Biochemist: The target is a bacterial DUF507 family protein: MRRVSVDSLRPGMKLAKPVIKDMTTLLGEGTELTDRLIAKIKNLTIADVVIDAPREDGITKETLLRQLDLRFQDRDTEPYMALIKRLVREHIEDIHE

The starting minibinder is: NNNNRKKGLIVAPKSYEEKEDELDGKKAKVIRITLDALFIDGDVIRPRELIVIVPADVSEKKKEEEITIKLKRKLKQNFPQ

Co-folded model of the target and the binder:
């Protein structure tokens, strides 16, 4: 488990602990963060959250690739972002069999 | 700790900047791409920069080649096979 500042949150991260404000659970344990959820967390006036990284039963290739897609969602048209995503995908495939 | 470097591979886009400059009397393009964190290793997630300097009249393909070289180098350095 890792405590992460809200300014360092990125899509694809998973909550290891619920996000609670005023005794109300707003996001449950295991929630995978998106840009929308990160924006909501930043509006909650909290400093950090607990992220589950490194994660679960070993990080699978499928999990890494899915999180990569989420982090680059709607960014493929920005200069070079499709190239960068492709290169990171290739690296993930190289280190995972 | 080396085994933990493969976990939590995080690469996210942050910013892109391209500007022209003059080097040795020749126009050049300075390309700066900022990415957030290449990994989580129980430590700090921090930005990484790719800085590529090419002649101003270089093709888009050549710019992509230089970016590819630098990114592959950073990935290999942070997540070796």
């Amino acid at each position: 488990m890792r405590r992460v500042s809200v300014d360092s949150l990125r899509p694809g991260m998973k909550l290891a602990k619920p996000v609670i404000k005023d005794m109300t659970t707003l996001l449950g344990e295991g929630t995978e963060l998106t840009d929308r959820l990160i924006a909501k967390i930043k509006n909650l006036t909290i400093a950090d959250v607990v992220i589950d990284a490194p994660r679960e039963d070993g990080i699978t290739k499928e999990t890494l690739l899915r999180q990569l897609d989420l982090r680059f969602q709607d960014r493929d048209t920005e200069p070079y972002m499709a190239l960068i995503k492709r290169l990171v995908r290739e690296h993930i495939e190289d280190i995972h069999e | 700790n080396n085994n933990n470097r493969k976990k939590g591979l995080i690469v996210a886009p942050k910013s892109y900047e391209e500007k022209e400059d003059e080097l040795d009397g020749k126009k050049a393009k300075v390309i700066r791409i900022t990415l957030d964190a290449l990994f989580i290793d129980g430590d700090v997630i921090r930005p990484r920069e790719l800085i590529v300097i090419v002649p101003a009249d270089v093709s888009e393909k050549k710019k992509e080649e230089e970016i590819t070289i630098k990114l592959k180098r950073k990935l290999k350095q942070n997540f070796p096979q």

Structural biologist: All structures and binding effects here are computed, not measured.

Biochemist: Does the binder hold on more tightly with glutamine in place of Glu60 and arginine in place of Leu75?

Structural biologist: Seemingly not; its predicted grip loosens greatly. Originally, Glu60 hydrogen-bonds to target Tyr80, and Leu75 rests against target Val88 and His91. Arginine may suit that partly greasy patch badly, but no reliable pose emerges to check.

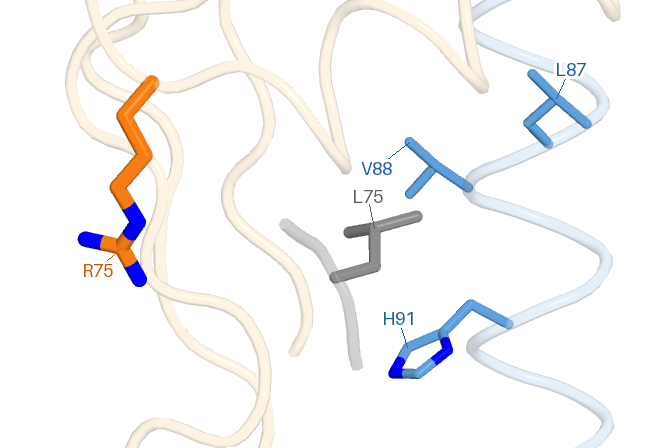
Arginine in place of Leu75, overlaid on the earlier pose near target Leu87, Val88 and His91, with the old side chain gray, the new orange and target residues blue. Throughout, dashed lines are the polar contacts of just the one model drawn; only those that persist from model to model count as bonds in the text.

Biochemist: How does tyrosine in place of Lys76 affect the bound state?

Structural biologist: Its predicted stability is essentially unaltered. The ring lies against target His91, which lysine only grazes, but the extra contact brings no clear benefit.

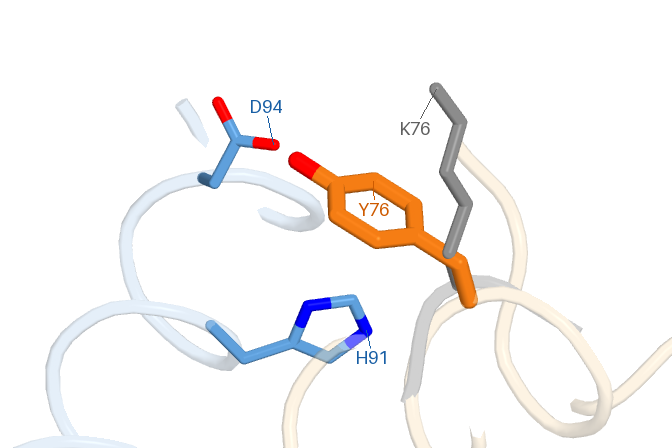
Tyrosine in place of Lys76, near target His91 and Asp94.

Biochemist: How do glutamine in place of Leu35 and leucine in place of Lys63 look?

Structural biologist: Poor; predicted binding deteriorates, and the pose is uncertain. One swap puts a polar group where leucine meets target Ile84, and the other removes lysine's hydrogen bond to target Tyr80. Either could be responsible.

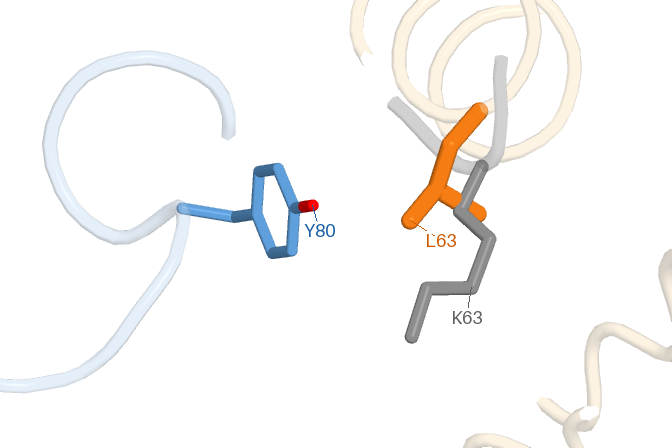
Leucine in place of Lys63, near target Tyr80.

Biochemist: Is the grip tighter with arginine in place of Pro13 and proline in place of Leu71?

Structural biologist: It is predicted to be far looser, with no dependable pose. Pro13 normally nestles against target Phe72, Arg75 and Met81, and Leu71 against target Ile84 and Leu87. Arginine may crowd the first site, while proline probably disrupts the binder's helix.

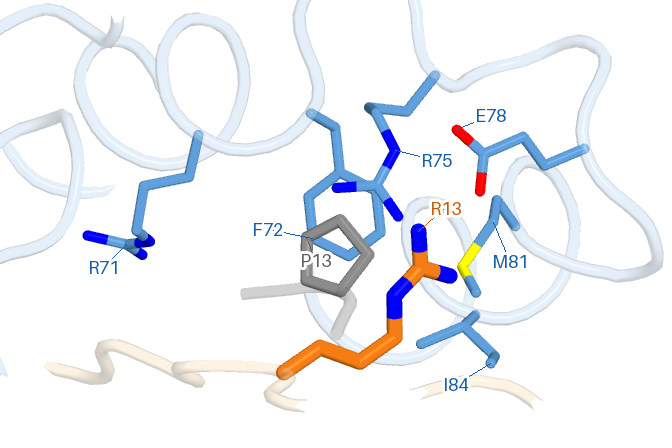
Arginine in place of Pro13, overlaid near target Phe72, Arg75 and Met81.

Biochemist: What is the impact of arginine in place of Lys6, phenylalanine in place of Leu35 and leucine in place of Glu66?

Structural biologist: The modelled bound state is greatly stabilised, and this design becomes the baseline. Unlike lysine, Arg6 settles against target Ile59 and hydrogen-bonds to its backbone. Phe35 keeps the contact with target Ile84, while position 66 has no steady partner either way. Binder Lys7 and Pro47 also gain contacts with target His96 and Arg10, respectively. No single swap can be credited.

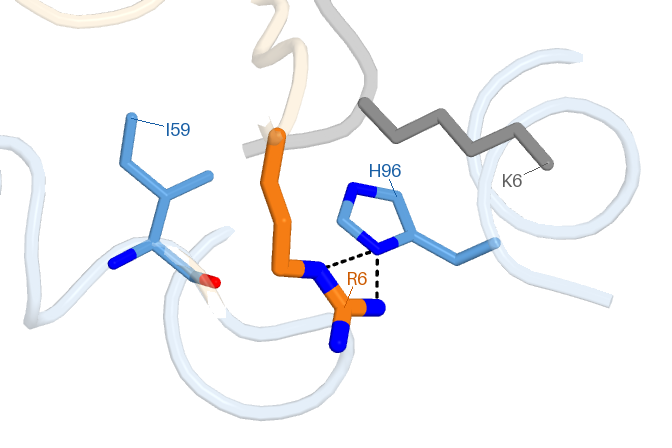
Arginine in place of Lys6, near target Ile59 and His96.

Biochemist: How does binding look with aspartate in place of Gly42 and asparagine in place of Ile45?

Structural biologist: Very poor; predicted binding falls sharply. Gly42's backbone hydrogen bond to target Arg2 disappears, as does Ile45's packing against target Arg2 and Met13, and the binder shifts.

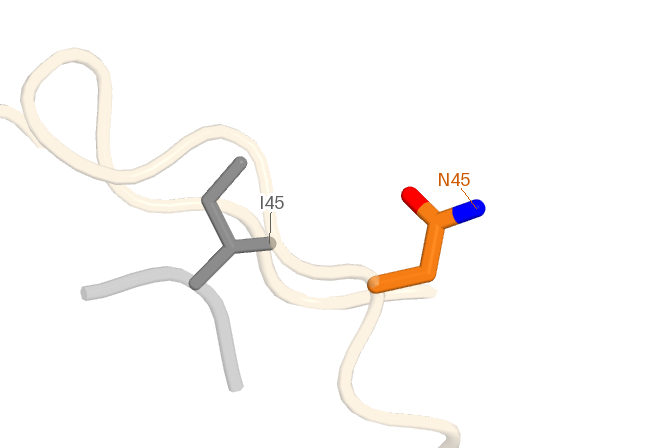
Asparagine in place of Ile45, with no target residue close enough to draw.

Biochemist: Do lysine in place of Arg5, phenylalanine in place of Leu9 and asparagine in place of Asp36 tighten the hold?

Structural biologist: Seemingly not; the computed grip stays similar. Leu9 touches target Ile92, while phenylalanine also reaches target Val88, His91 and Ile95. The other new side chains only brush the target. Binder Arg6 and Val11 lose some packing, perhaps offsetting the gain.

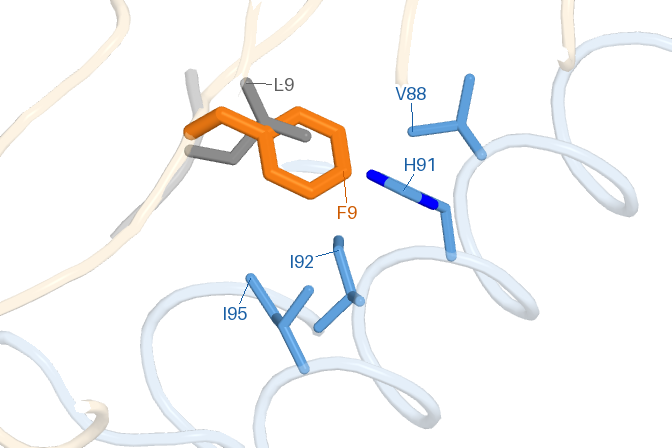
Phenylalanine in place of Leu9, near target Val88, His91, Ile92 and Ile95.

Biochemist: What happens to the complex with aspartate in place of Arg48 and methionine in place of Thr68?

Structural biologist: It is predicted to be strongly destabilised. Thr68 sits against target Leu87, where methionine may be too long, while Arg48 has no steady target contact. Without a trustworthy pose, the cause stays open.

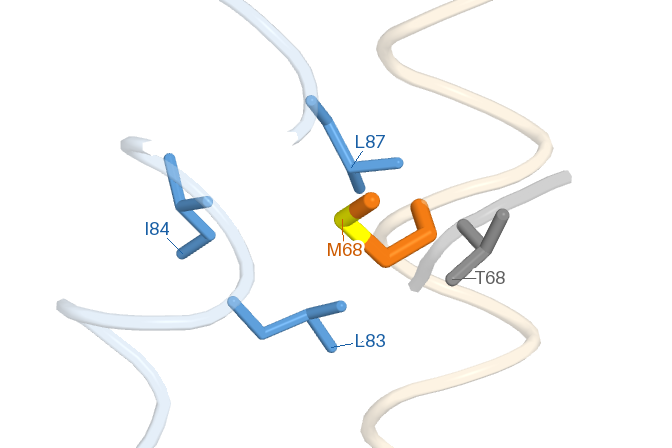
Methionine in place of Thr68, overlaid near target Leu83, Ile84 and Leu87.

Biochemist: How does methionine in place of Leu71 look?

Structural biologist: Poor; modelled binding deteriorates greatly. Methionine still meets target Ile84 and Leu87, but the binder shifts and loses contacts with target Ile59, Gln67 and His96. Leucine's shape seems to matter, beyond its hydrophobicity.

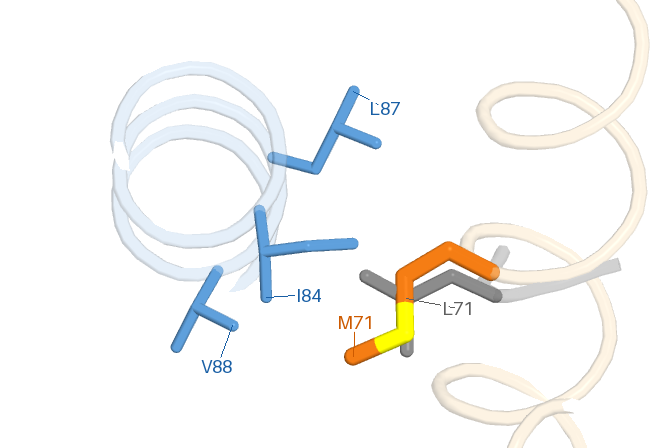
Methionine in place of Leu71, near target Ile84, Leu87 and Val88.

Biochemist: Does glutamate in place of Val11 strengthen the grip?

Structural biologist: Apparently not; the predicted grip weakens drastically, leaving no convincing pose. Valine lies against target Phe72 and Val88, and burying a charge there is probably costly.

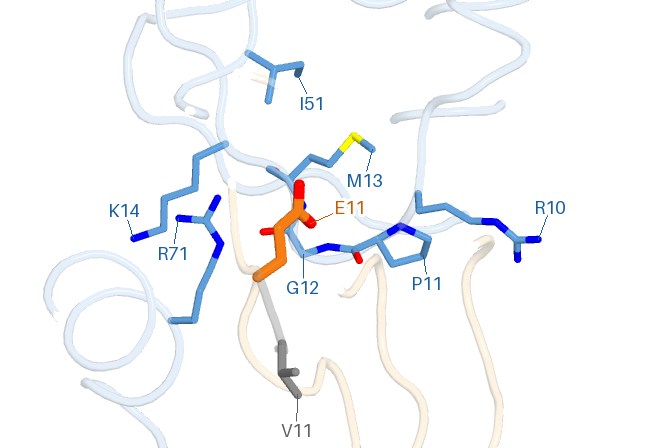
Glutamate in place of Val11, overlaid on the earlier pose with target Arg10, Met13, Lys14 and Arg71.

Biochemist: How would you characterise methionine in place of Val11, glutamine in place of Gly42 and tryptophan in place of Pro47?

Structural biologist: The computed bound state is about as stable as the baseline's. Trp47 trades proline's contact with target Arg10 for target Lys14 and Glu32, plus a backbone hydrogen bond with target Gly12. However, position 11 loses target Phe72 and position 42 loses target Arg2, so the effects may cancel.

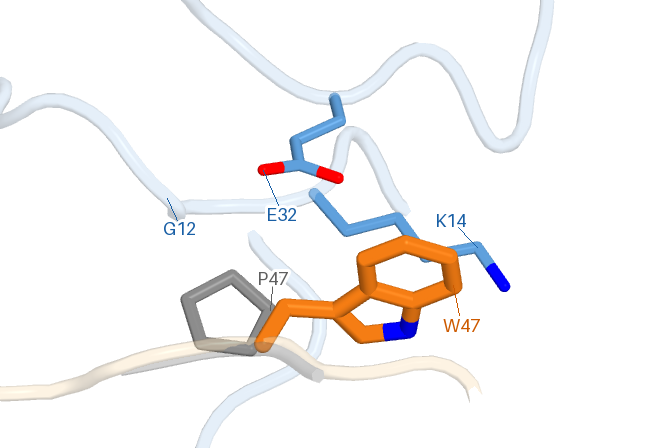
Tryptophan in place of Pro47, near target Gly12, Lys14 and Glu32.

Biochemist: How does leucine in place of Lys70 look for binding?

Structural biologist: Promising: predicted binding improves, and the swap joins the baseline. Neither residue steadily touches the target from this spot on the helix, so the contacts don't explain the gain.

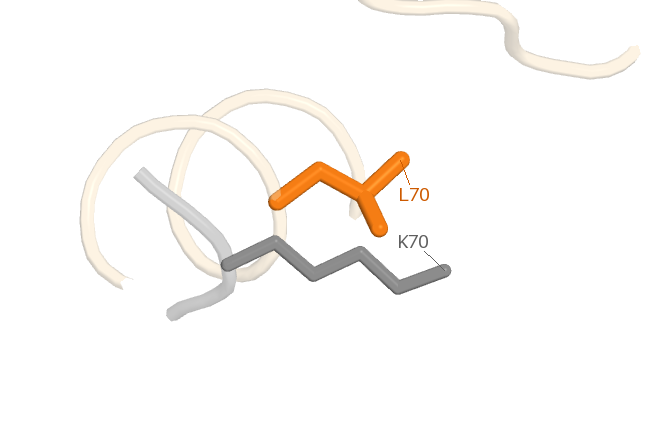
Leucine in place of Lys70, with no target residue close enough to draw.

Biochemist: Is the hold tighter with glutamine in place of Asn2 and leucine in place of Ile33?

Structural biologist: Seemingly yes, by prediction, and both swaps enter the baseline. Position 2 has no steady partner before or after. Leu33 touches target Tyr80 and Ile84 more lightly than isoleucine, while binder Phe35 gains target Met81. That repacking might help, though neither swap is isolated.

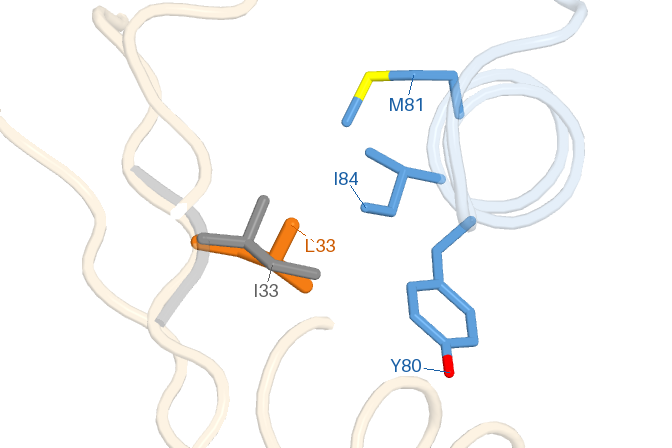
Leucine in place of Ile33, near target Tyr80, Met81 and Ile84.

Biochemist: How do lysine in place of Pro13 and phenylalanine in place of Ile45 affect the bound state?

Structural biologist: It is heavily destabilised in the model, with no clear pose. Lysine brings positive charge to proline's site beside target Arg75, and phenylalanine may be too bulky where isoleucine meets target Arg2 and Met13.

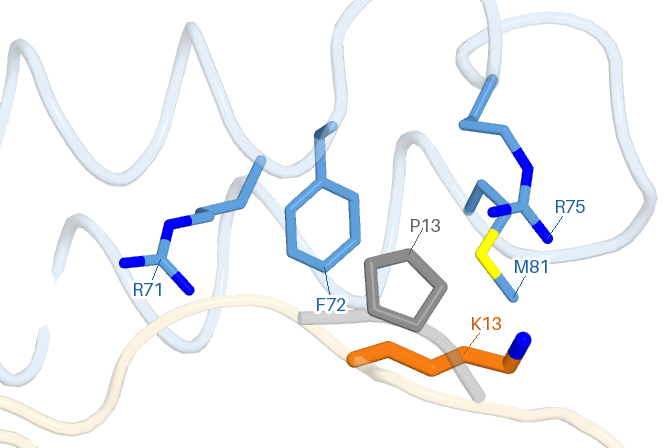
Lysine in place of Pro13, overlaid near target Arg71, Phe72, Arg75 and Met81.

Biochemist: What about asparagine in place of Asp43, isoleucine in place of Leu71 and tyrosine in place of Lys76?

Structural biologist: Poor; expected binding drops steeply. Position 43 still skims target Arg2 and Glu56, Ile71 retains target Ile84 and Leu87, and Tyr76 leans on target His91, so the contacts explain little. Since tyrosine alone is neutral in the starting design, I suspect isoleucine, whose branching near the backbone suits helices less well.

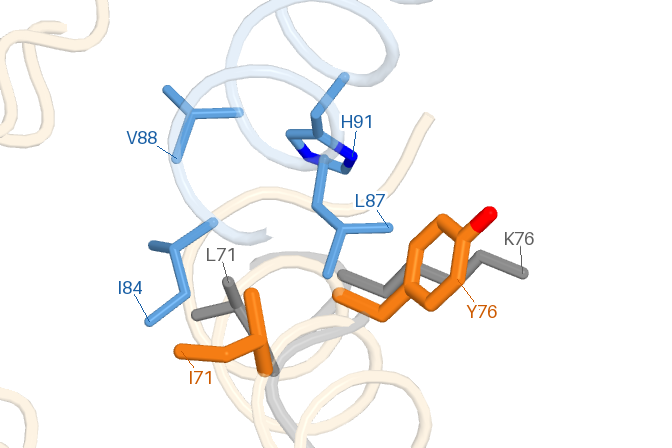
Isoleucine in place of Leu71 and tyrosine in place of Lys76, near target Ile84, Leu87, Val88 and His91.

Biochemist: Do aspartate in place of Lys7, methionine in place of Gly42 and asparagine in place of Gln81 improve the grip?

Structural biologist: Seemingly not; the predicted grip is far weaker and the pose unresolved. In the baseline, Lys7 and Gly42 make backbone hydrogen bonds to target His96 and Arg2, respectively, while Gln81 has no steady contact. The swaps might disturb that backbone geometry.

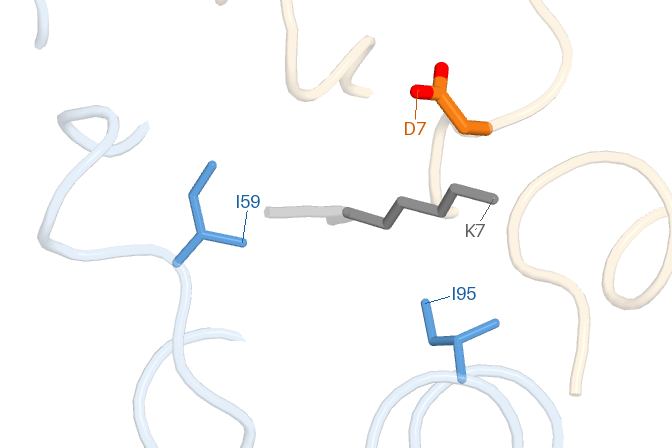
Aspartate in place of Lys7, overlaid near target Ile59 and Ile95.

Biochemist: What is the effect of tyrosine in place of both Ile10 and Ile45, with histidine in place of Phe79?

Structural biologist: The modelled complex is greatly destabilised. Position 10 keeps target Arg71 but loses target Pro54 and Gln67, position 45 loses target Arg2 and Met13, and position 79 no longer grazes the target. The rings may fit poorly where isoleucines sit.

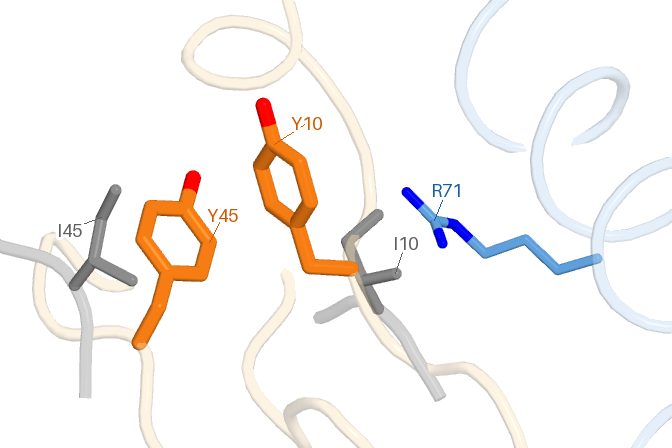
Tyrosine in place of Ile10 and Ile45, with target Arg71.

Biochemist: Which design comes out best?

Structural biologist: The one carrying Gln2, Arg6, Leu33, Phe35, Leu66 and Leu70. It is predicted to bind far better than the start, with a confidently modelled interface: NQNNRRKGLIVAPKSYEEKEDELDGKKAKVIRLTFDALFIDGDVIRPRELIVIVPADVSEKKKEELITILLKRKLKQNFPQ

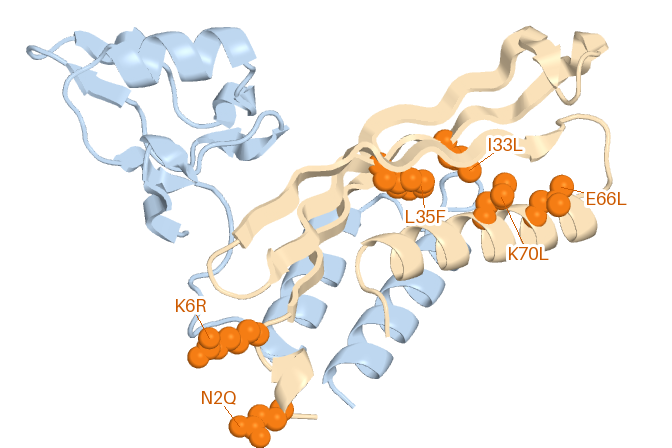
The final complex, with the target pale blue, the binder pale orange and changed side chains as orange spheres.

Biochemist: So what does this target want from a binder?

Structural biologist: The predictions favor well-fitted hydrophobic side chains against its helices: binder Val11 and Pro13 at target Phe72, Phe35 and Leu71 at target Ile84, and Leu75 at target Val88. Binder Tyr16, Glu60 and Lys63 surround target Tyr80. Isoleucine at binder positions 10 and 45 also appears favored, as does Arg6, which ends up salt-bridged to target Glu56, though that evidence comes from combined swaps.

They disfavor a charge at binder position 11, and probably at 13, and even conservative replacements for Leu71. Larger aromatic side chains that add contacts do not necessarily improve predicted binding, so fit seems to matter more than size.